User: One tyrosine on a helix of hemoglobin from Bacillales is ringed by the side chains of a designed minibinder. How does the rest of the binder sit around it?

Target: MSEKSLYERLGGIYNISAVVHHFAKELAKDPVAGESSSNPFLKDWYANRKWREPGFIVLTTLWVAEKAGGPYEYVSTIPNDDSLDLEPTHYHMKLSEEEFDAAGKVLANTLDHFNVPEKEKNEVLGAFTAHKEEVISGTIK

Starting binder: PSEEERREIEREFQRLQLAYYMMLLRRFLRFYAEEYGITEEEIEEAVERFRREFEAAAEAGDESVLGTKHGKIKAYELLRWLVERKRRQ

Structure prediction before any mutation:
Amino acid sequence: MSEKSLYERLGGIYNISAVVHHFAKELAKDPVAGESSSNPFLKDWYANRKWREPGFIVLTTLWVAEKAGGPYEYVSTIPNDDSLDLEPTHYHMKLSEEEFDAAGKVLANTLDHFNVPEKEKNEVLGAFTAHKEEVISGTIK
Amino acid sequence: PSEEERREIEREFQRLQLAYYMMLLRRFLRFYAEEYGITEEEIEEAVERFRREFEAAAEAGDESVLGTKHGKIKAYELLRWLVERKRRQ
Repeated sequence: MSEKSLYERLGGIYNISAVVHHFAKELAKDPVAGESSSNPFLKDWYANRKWREPGFIVLTTLWVAEKAGGPYEYVSTIPNDDSLDLEPTHYHMKLSEEEFDAAGKVLANTLDHFNVPEKEKNEVLGAFTAHKEEVISGTIK
Repeated sequence: PSEEERREIEREFQRLQLAYYMMLLRRFLRFYAEEYGITEEEIEEAVERFRREFEAAAEAGDESVLGTKHGKIKAYELLRWLVERKRRQ
């Protein structure tokens, strides 16, 4: 008897999208990683939030779905750009450890908001944390 | 969240996905436009074809249209469709 994937246990693509949408909303309010961030790239990102947030929600949802074992393959559709890996997509943002950790706290609170069971919550947070070095790569020397 | 709120989130995600992929499709086809003699009018025709197919599939509950792999496959199918039409002109 096969066990359900994390994707299935999270309730599939639309439940994941609801979590990501709430995460994006709450992240924008965060004093370290949100609209009030001192990071120039984040300031510029949030100044253009209306145009940038749809892509963030879509791609983050699909990345999570694929990593959770869902039926999606996360690939680039841009000609001559085959990488959607976290390091090349975040390198130029120069994200600090503090900004990454703040996003992690927002994620934890978001999972609590949706009453995600402790097992699934820990799996999601563990996967998030495991990618820390990739995401803050532009800051690490 | 309520059942109504959940359905609204589903519709919003579908809308965001469609808008995002229509933009990507335009960018993809423009990359090949000069090579194959594809006009902006033909690009918009392909984008409209994608939109209609996406909306029909999503209404039918086909979740496979939501993925980036599907988007990539459709982009190349639409390029091929336009190129073959040019060849017959």

Model: That is the target's Tyr14, met by binder Glu10, Phe13 and Gln14 from helix 1, and Glu63 and Leu66 from a loop. Helix 1 continues across the target's Pro54, Val58 and Leu59 to Pro79, while helix 3 lies along the target loop from Glu73 to Thr77. All structures and outcomes here are computed predictions rather than measurements.

User: With this as the parent sequence, what does the binder mutation Leu66Ala do?

Model: It is predicted to bind worse. Leu66 rests against the target's Ile13 and Tyr14, and the alanine variant has no reliable pose. A methyl group is probably too short to cover that patch.

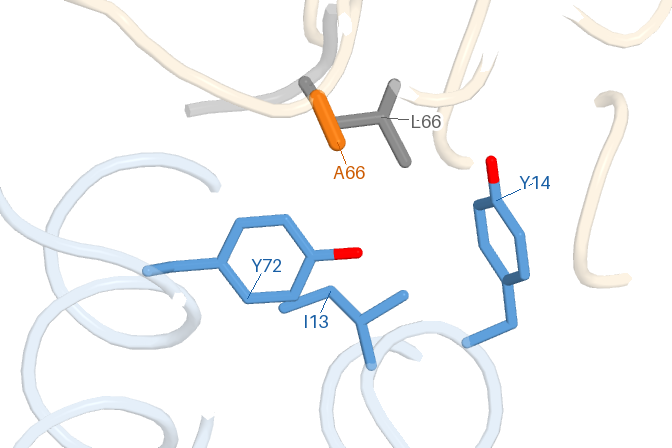
Leu66Ala, with the old side chain gray, the new one orange, and target Ile13, Tyr14 and Tyr72 blue. Only one of the repeated predictions is pictured each time, with dashes for its possible hydrogen bonds; the text follows the consensus of the predictions, so the two can differ.

User: What about Thr68Arg, in helix 3?

Model: Predicted binding is weaker. Thr68 hydrogen-bonds to the backbone of target Glu73 and Val75 and lies against Val75. The variant cannot be placed with confidence, perhaps because arginine is too long for those close-range bonds.

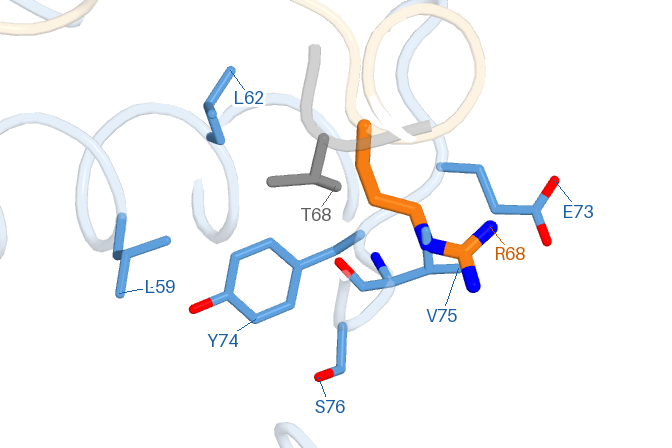
Thr68Arg laid onto the parent's pose, with target Leu59, Leu62 and Glu73 through Ser76.

User: And Thr68Ile?

Model: This too is predicted to be deleterious, and its pose is uncertain. Isoleucine keeps threonine's branched shape but lacks the hydroxyl, which suggests that bonding to the target backbone matters here.

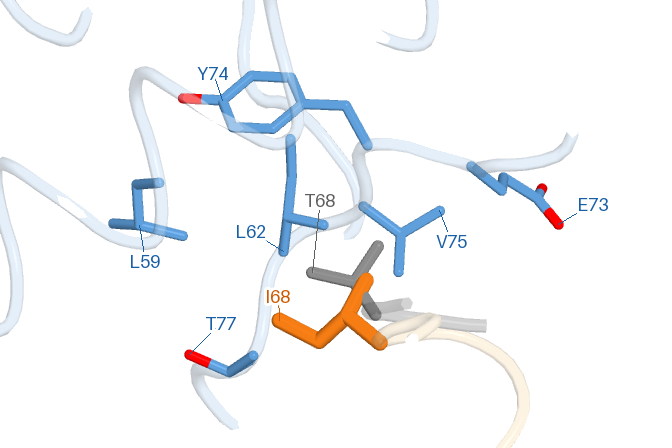
Thr68Ile among target Leu59, Leu62, Glu73, Tyr74, Val75 and Thr77.

User: How does Glu10Ile fare?

Model: The modelled interface deteriorates. Glu10 lies against target Tyr14, and no dependable arrangement emerges with isoleucine. A flexible side chain may follow the ring better than a branched one.

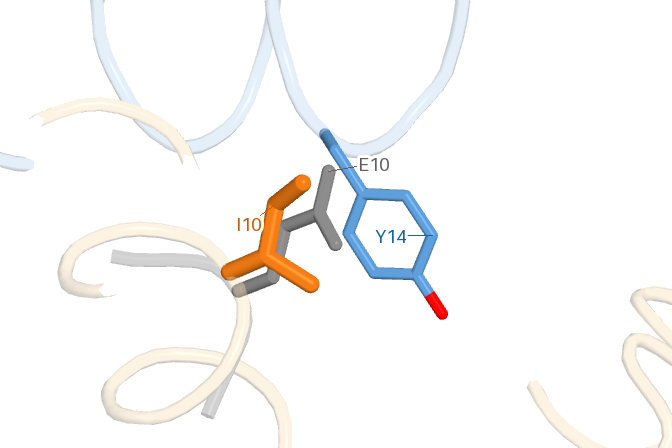
Glu10Ile beside target Tyr14.

User: What happens with Gly71Phe?

Model: It is predicted to bind better and becomes the parent sequence. Glycine in helix 3 only grazes target Thr77, whereas phenylalanine packs against it, probably filling empty space. Binder Leu24 and Thr68 also gain contact with Thr77, and Lys69 with target Val75, although Thr68 loses its bond to the target's Glu73 backbone.

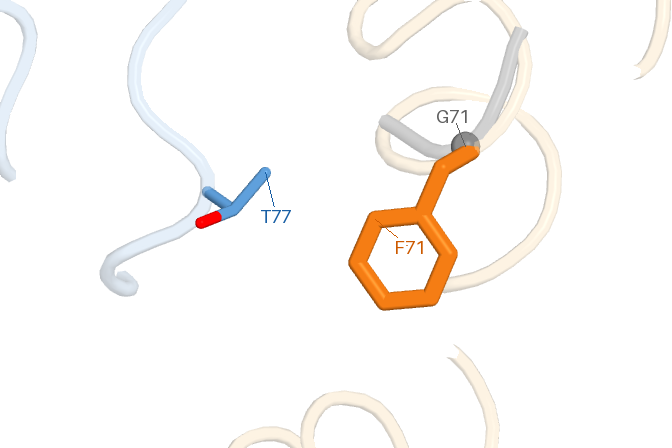
Gly71Phe beside target Thr77.

User: And Gly67Ser, in the loop?

Model: The mutation is predicted to be harmful. Gly67 hardly reaches target Leu62 and Tyr72, and the serine variant has no trustworthy pose. The contacts say little, but the loop may need glycine's small size or backbone freedom.

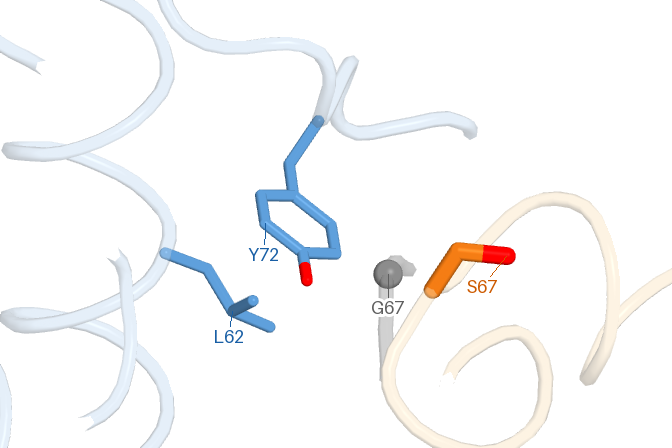
Gly67Ser near target Leu62 and Tyr72.

User: What does Leu16Ile do?

Model: Predicted binding is stronger, so it joins the parent sequence. In helix 1, leucine touches target Pro54 and Ile57. Isoleucine keeps only Pro54, while binder Tyr32 gains contact with target Pro79. The helix may settle differently, though the contacts do not clearly explain the gain.

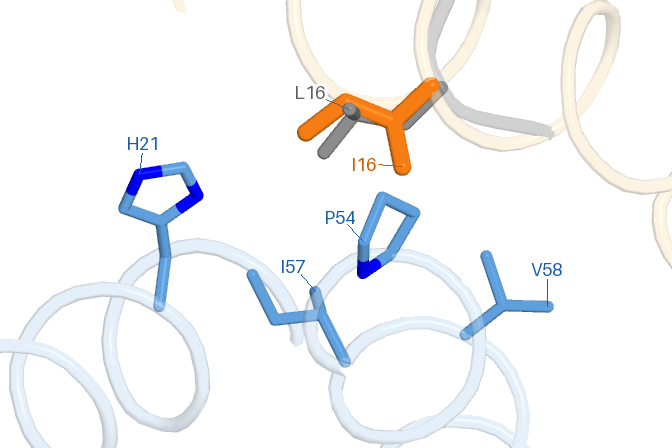
Leu16Ile among target His21, Pro54, Ile57 and Val58.

User: How about Lys69Ile?

Model: This variant is predicted to bind worse. Isoleucine still touches target Glu73 from helix 3 but cannot form lysine's salt bridge to it, and binder Tyr32 leaves target Pro79. The positive charge appears to supply something that packing does not.

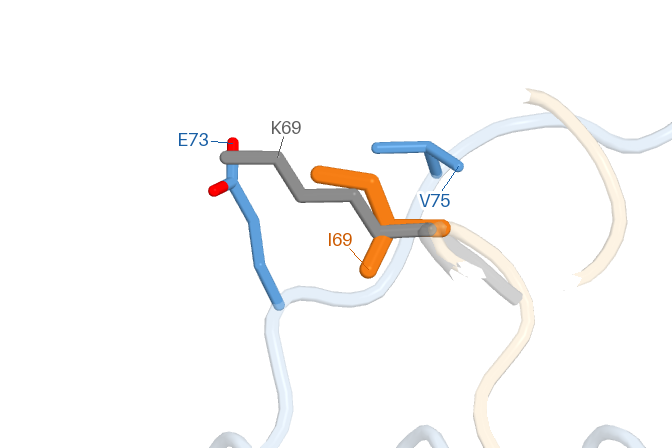
Lys69Ile with target Glu73 and Val75.

User: And Lys72Trp?

Model: Predicted binding is far weaker. Lys72, also in helix 3, lies against target Val75 and hydrogen-bonds to the backbone of target Ser76. Tryptophan leaves the pose unresolved, and its rigid bulk probably cannot reach that backbone as a slender lysine does.

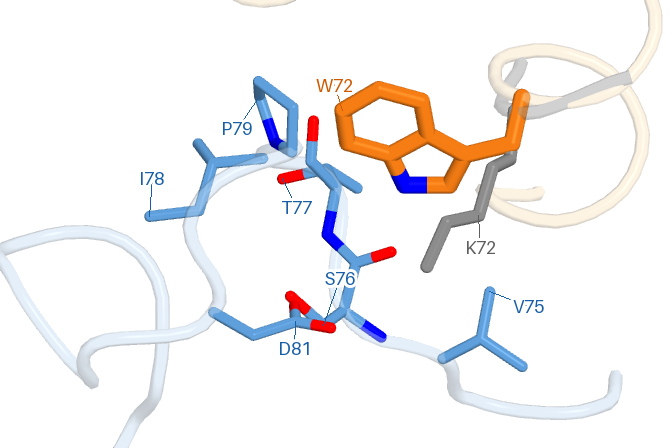
Lys72Trp laid onto the parent's pose, with target Val75 through Pro79 and Asp81.

User: What about the pair Arg27Glu/Phe28Glu?

Model: Together they are predicted to be deleterious. Position 27 in helix 1 has no stable target contact with either residue, but Phe28 covers target Pro79, which glutamate only brushes. Binder Phe31 and Tyr32 also lose Pro79, and Phe71 loses target Thr77. Disrupted aromatic packing is a plausible cause, though either mutation could contribute.

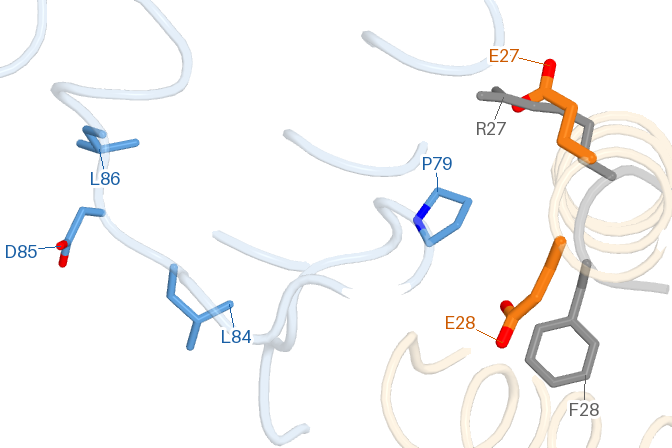
Arg27Glu/Phe28Glu with target Pro79, Leu84, Asp85 and Leu86.

User: And Arg27Val alone?

Model: It is predicted to bind worse. Neither side chain holds a steady contact with the target, and binder Lys72 even gains a hydrogen bond to the backbone of target Ile78. The contacts do not explain this result.

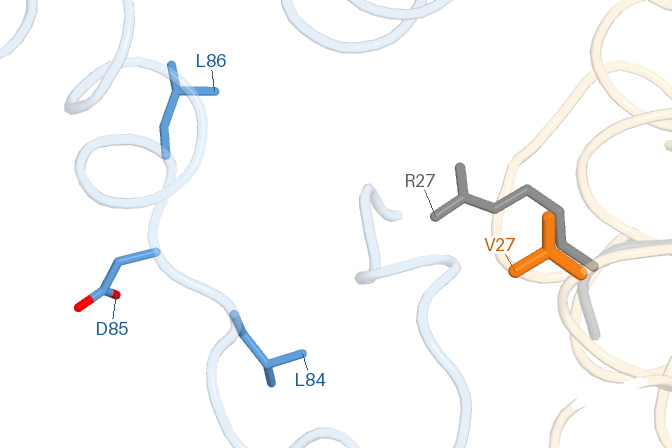
Arg27Val near target Leu84, Asp85 and Leu86.

User: What does Gly67Pro do?

Model: The modelled interface deteriorates sharply. Proline presses on target Tyr72, which glycine scarcely touches, and the neighboring contacts rearrange. Binder Glu63 and Leu66 both lose target Tyr14, and Glu63 trades its backbone hydrogen bond with Tyr72 for a different one. As with serine, the likely lesson is that this loop's shape depends on glycine.

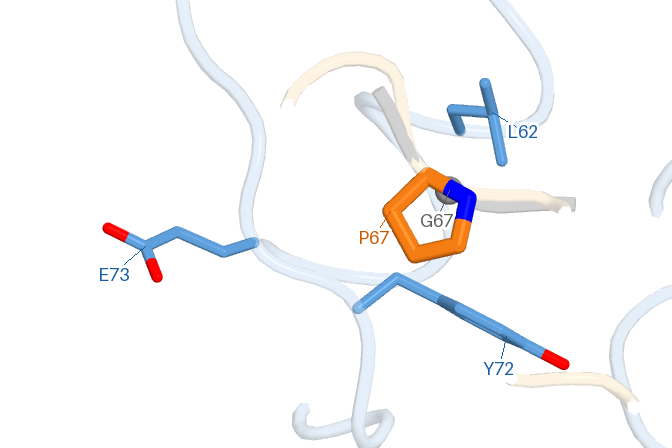
Gly67Pro with target Leu62, Tyr72 and Glu73.

User: How does Ile16Ala fare?

Model: It is predicted to bind far worse. Ile16 sits on target Pro54, and alanine yields no convincing pose. Since leucine and isoleucine both reach that proline, the position seems to need hydrophobic bulk.

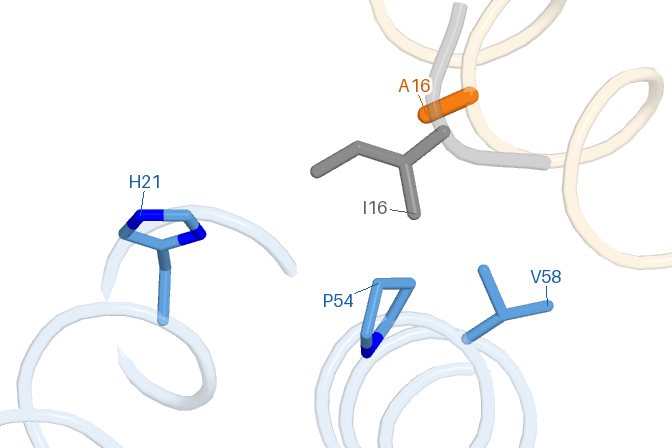
Ile16Ala with target His21, Pro54 and Val58.

User: And Glu63Trp?

Model: That is predicted to be very harmful. Glu63 links two parts of the target, touching Tyr14 and making a backbone hydrogen bond with Tyr72. The variant's placement is uncertain, but a large indole may crowd this junction.

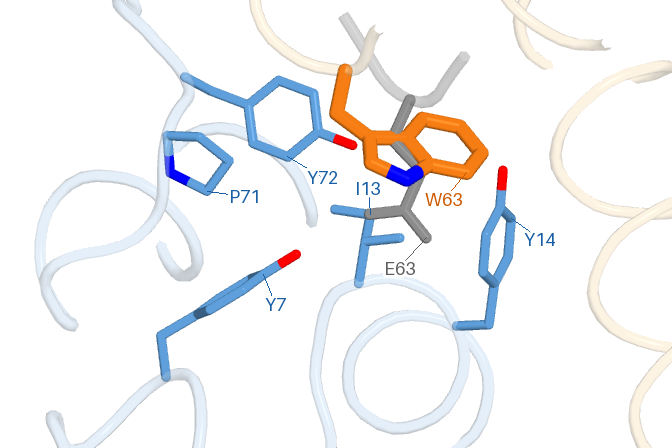
Glu63Trp among target Tyr7, Ile13, Tyr14, Pro71 and Tyr72.

User: What about Phe31Val/Thr68Tyr?

Model: Predicted binding is much weaker. In the parent sequence, Phe31 covers target Pro79, while Thr68 bonds to the target backbone and touches Val75 and Thr77. No reliable pose remains. Valine may be too short and tyrosine too large, and although the other Thr68 variants cast suspicion on tyrosine, the two effects cannot be separated.

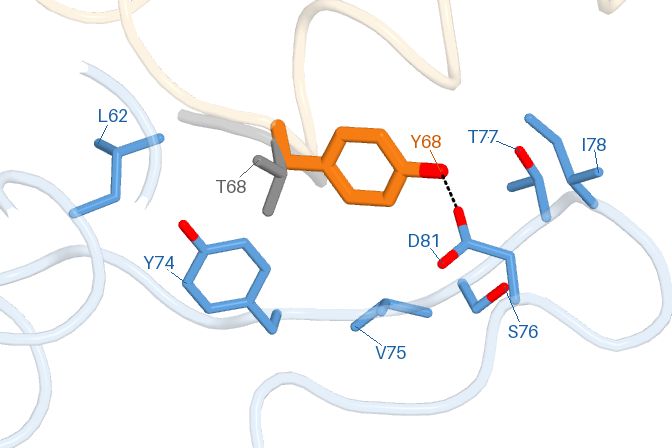
Thr68Tyr with target Leu62, Tyr74 through Ile78, and Asp81.

User: And Tyr20Phe/Phe71Ser?

Model: The pair is predicted to bind worse. Phenylalanine at 20 keeps tyrosine's contacts with target Gly55, Val58 and Leu59. Serine at 71 gives up target Thr77, and binder Glu63 loses target Tyr14. Removing the ring at 71 is the likelier cause, given Gly71Phe, but that does not show Tyr20Phe to be harmless.

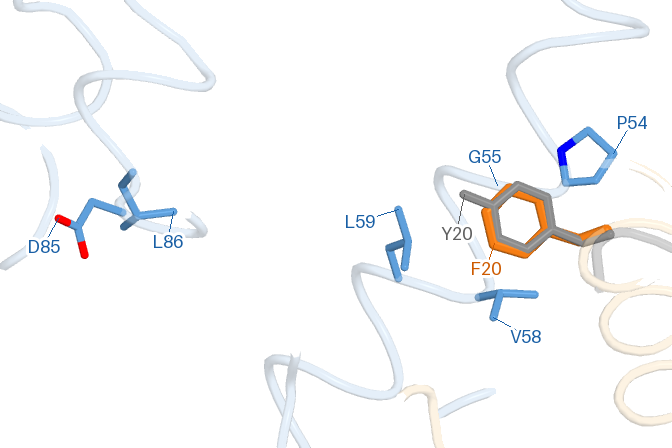
Tyr20Phe with target Pro54, Gly55, Val58, Leu59, Asp85 and Leu86.

User: What happens with Gln17Ala?

Model: The modelled interface improves greatly, and this variant becomes the parent sequence. Gln17 in helix 1 presses against target Val58. Alanine only skims it, and binder Tyr20 gains contact with target Pro54. Removing a polar amide from a hydrophobic surface may let the helix seat more snugly.

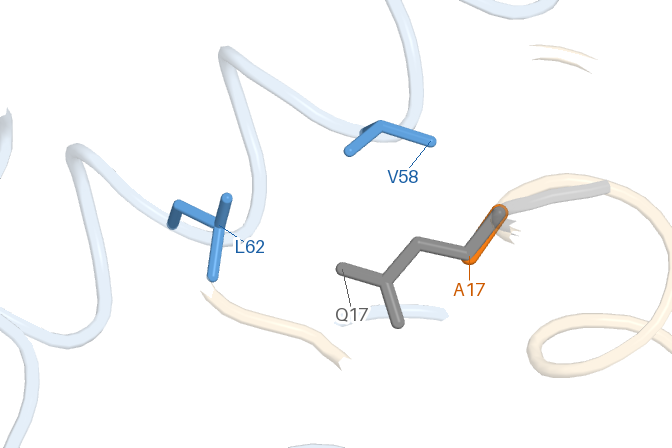
Gln17Ala near target Val58 and Leu62.

User: How about Gln14Tyr/Phe31Tyr?

Model: These are predicted to be strongly deleterious together. The binder's new tyrosine at 14 retains glutamine's hydrogen bond and packing with the target's Tyr14. At 31, tyrosine keeps target Pro79 but loses Asn80. Binder Phe13 also exchanges target Ile57 for Ile13, and Glu63 gains a hydrogen bond to target Tyr14. Such modest shifts neither explain the size of the drop nor single out a mutation.

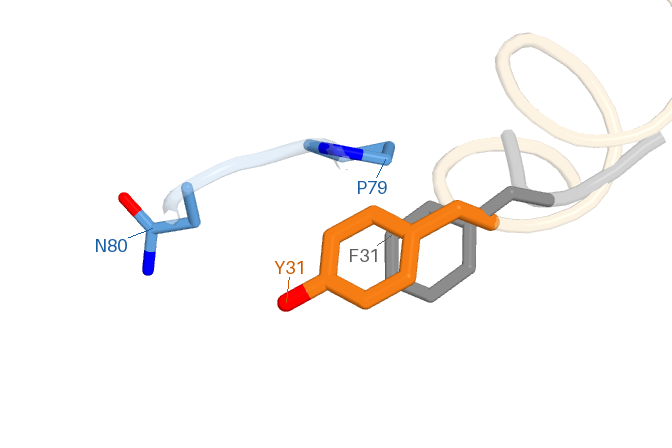
Phe31Tyr beside target Pro79 and Asn80.

User: And Glu12Val/Leu24Glu?

Model: This helix 1 pair is predicted to be beneficial, and both enter the parent sequence. Valine largely gives up Glu12's contact with target His21. Leu24 is only just in reach of target Thr77, whereas glutamate packs against it and hydrogen-bonds to it. Binder Thr68 gains target Tyr74, and Lys72 adds a bond to the target's Ile78 backbone and a salt bridge to its Asp82. A partner for the threonine hydroxyl plausibly helps, but neither mutation is tested alone.

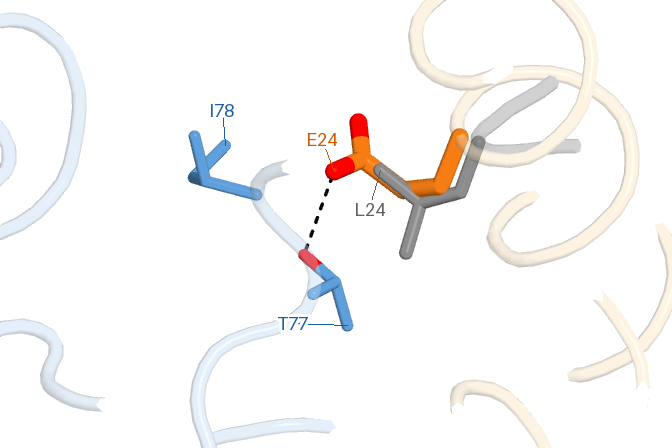
Leu24Glu beside target Thr77 and Ile78.

User: Which design comes out best overall?

Model: The one carrying Glu12Val/Leu16Ile/Gln17Ala/Leu24Glu/Gly71Phe. It is predicted to bind far better than the start, with a confidently modelled interface.

Final binder: PSEEERREIERVFQRIALAYYMMELRRFLRFYAEEYGITEEEIEEAVERFRREFEAAAEAGDESVLGTKHFKIKAYELLRWLVERKRRQ

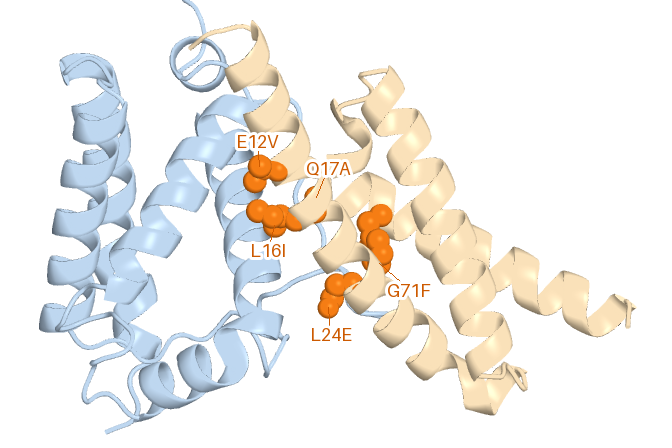
The final complex, with the target pale blue, the binder pale orange, and side chains that differ from the start as orange spheres.

User: So what does this target want from a binder?

Model: On the target's helices, the predictions favor close packing. Binder Ile9, Glu10, Phe13, Gln14, Glu63 and Leu66 surround target Tyr14, with glycine at 67 apparently preserving the binder loop's shape. The target surface from Pro54 to Leu59 suits isoleucine at binder position 16, an aromatic ring at 20 and a small alanine at 17.

Along the target's loop, they favor polar bonds flanked by rings. Binder Thr68 and Lys72 bond to the backbone, and Lys69 and Lys72 pair with target Glu73 and Asp82. Binder Phe71 and Glu24 meet target Thr77, while Phe28, Phe31 and Tyr32 gather around target Pro79.

The predictions argue against trimming binder positions 16 or 66 to alanine, putting tryptophan at 63 or 72, replacing Gly67 or Thr68, and swapping the charged residues at 10, 27 or 69 for branched hydrophobic ones.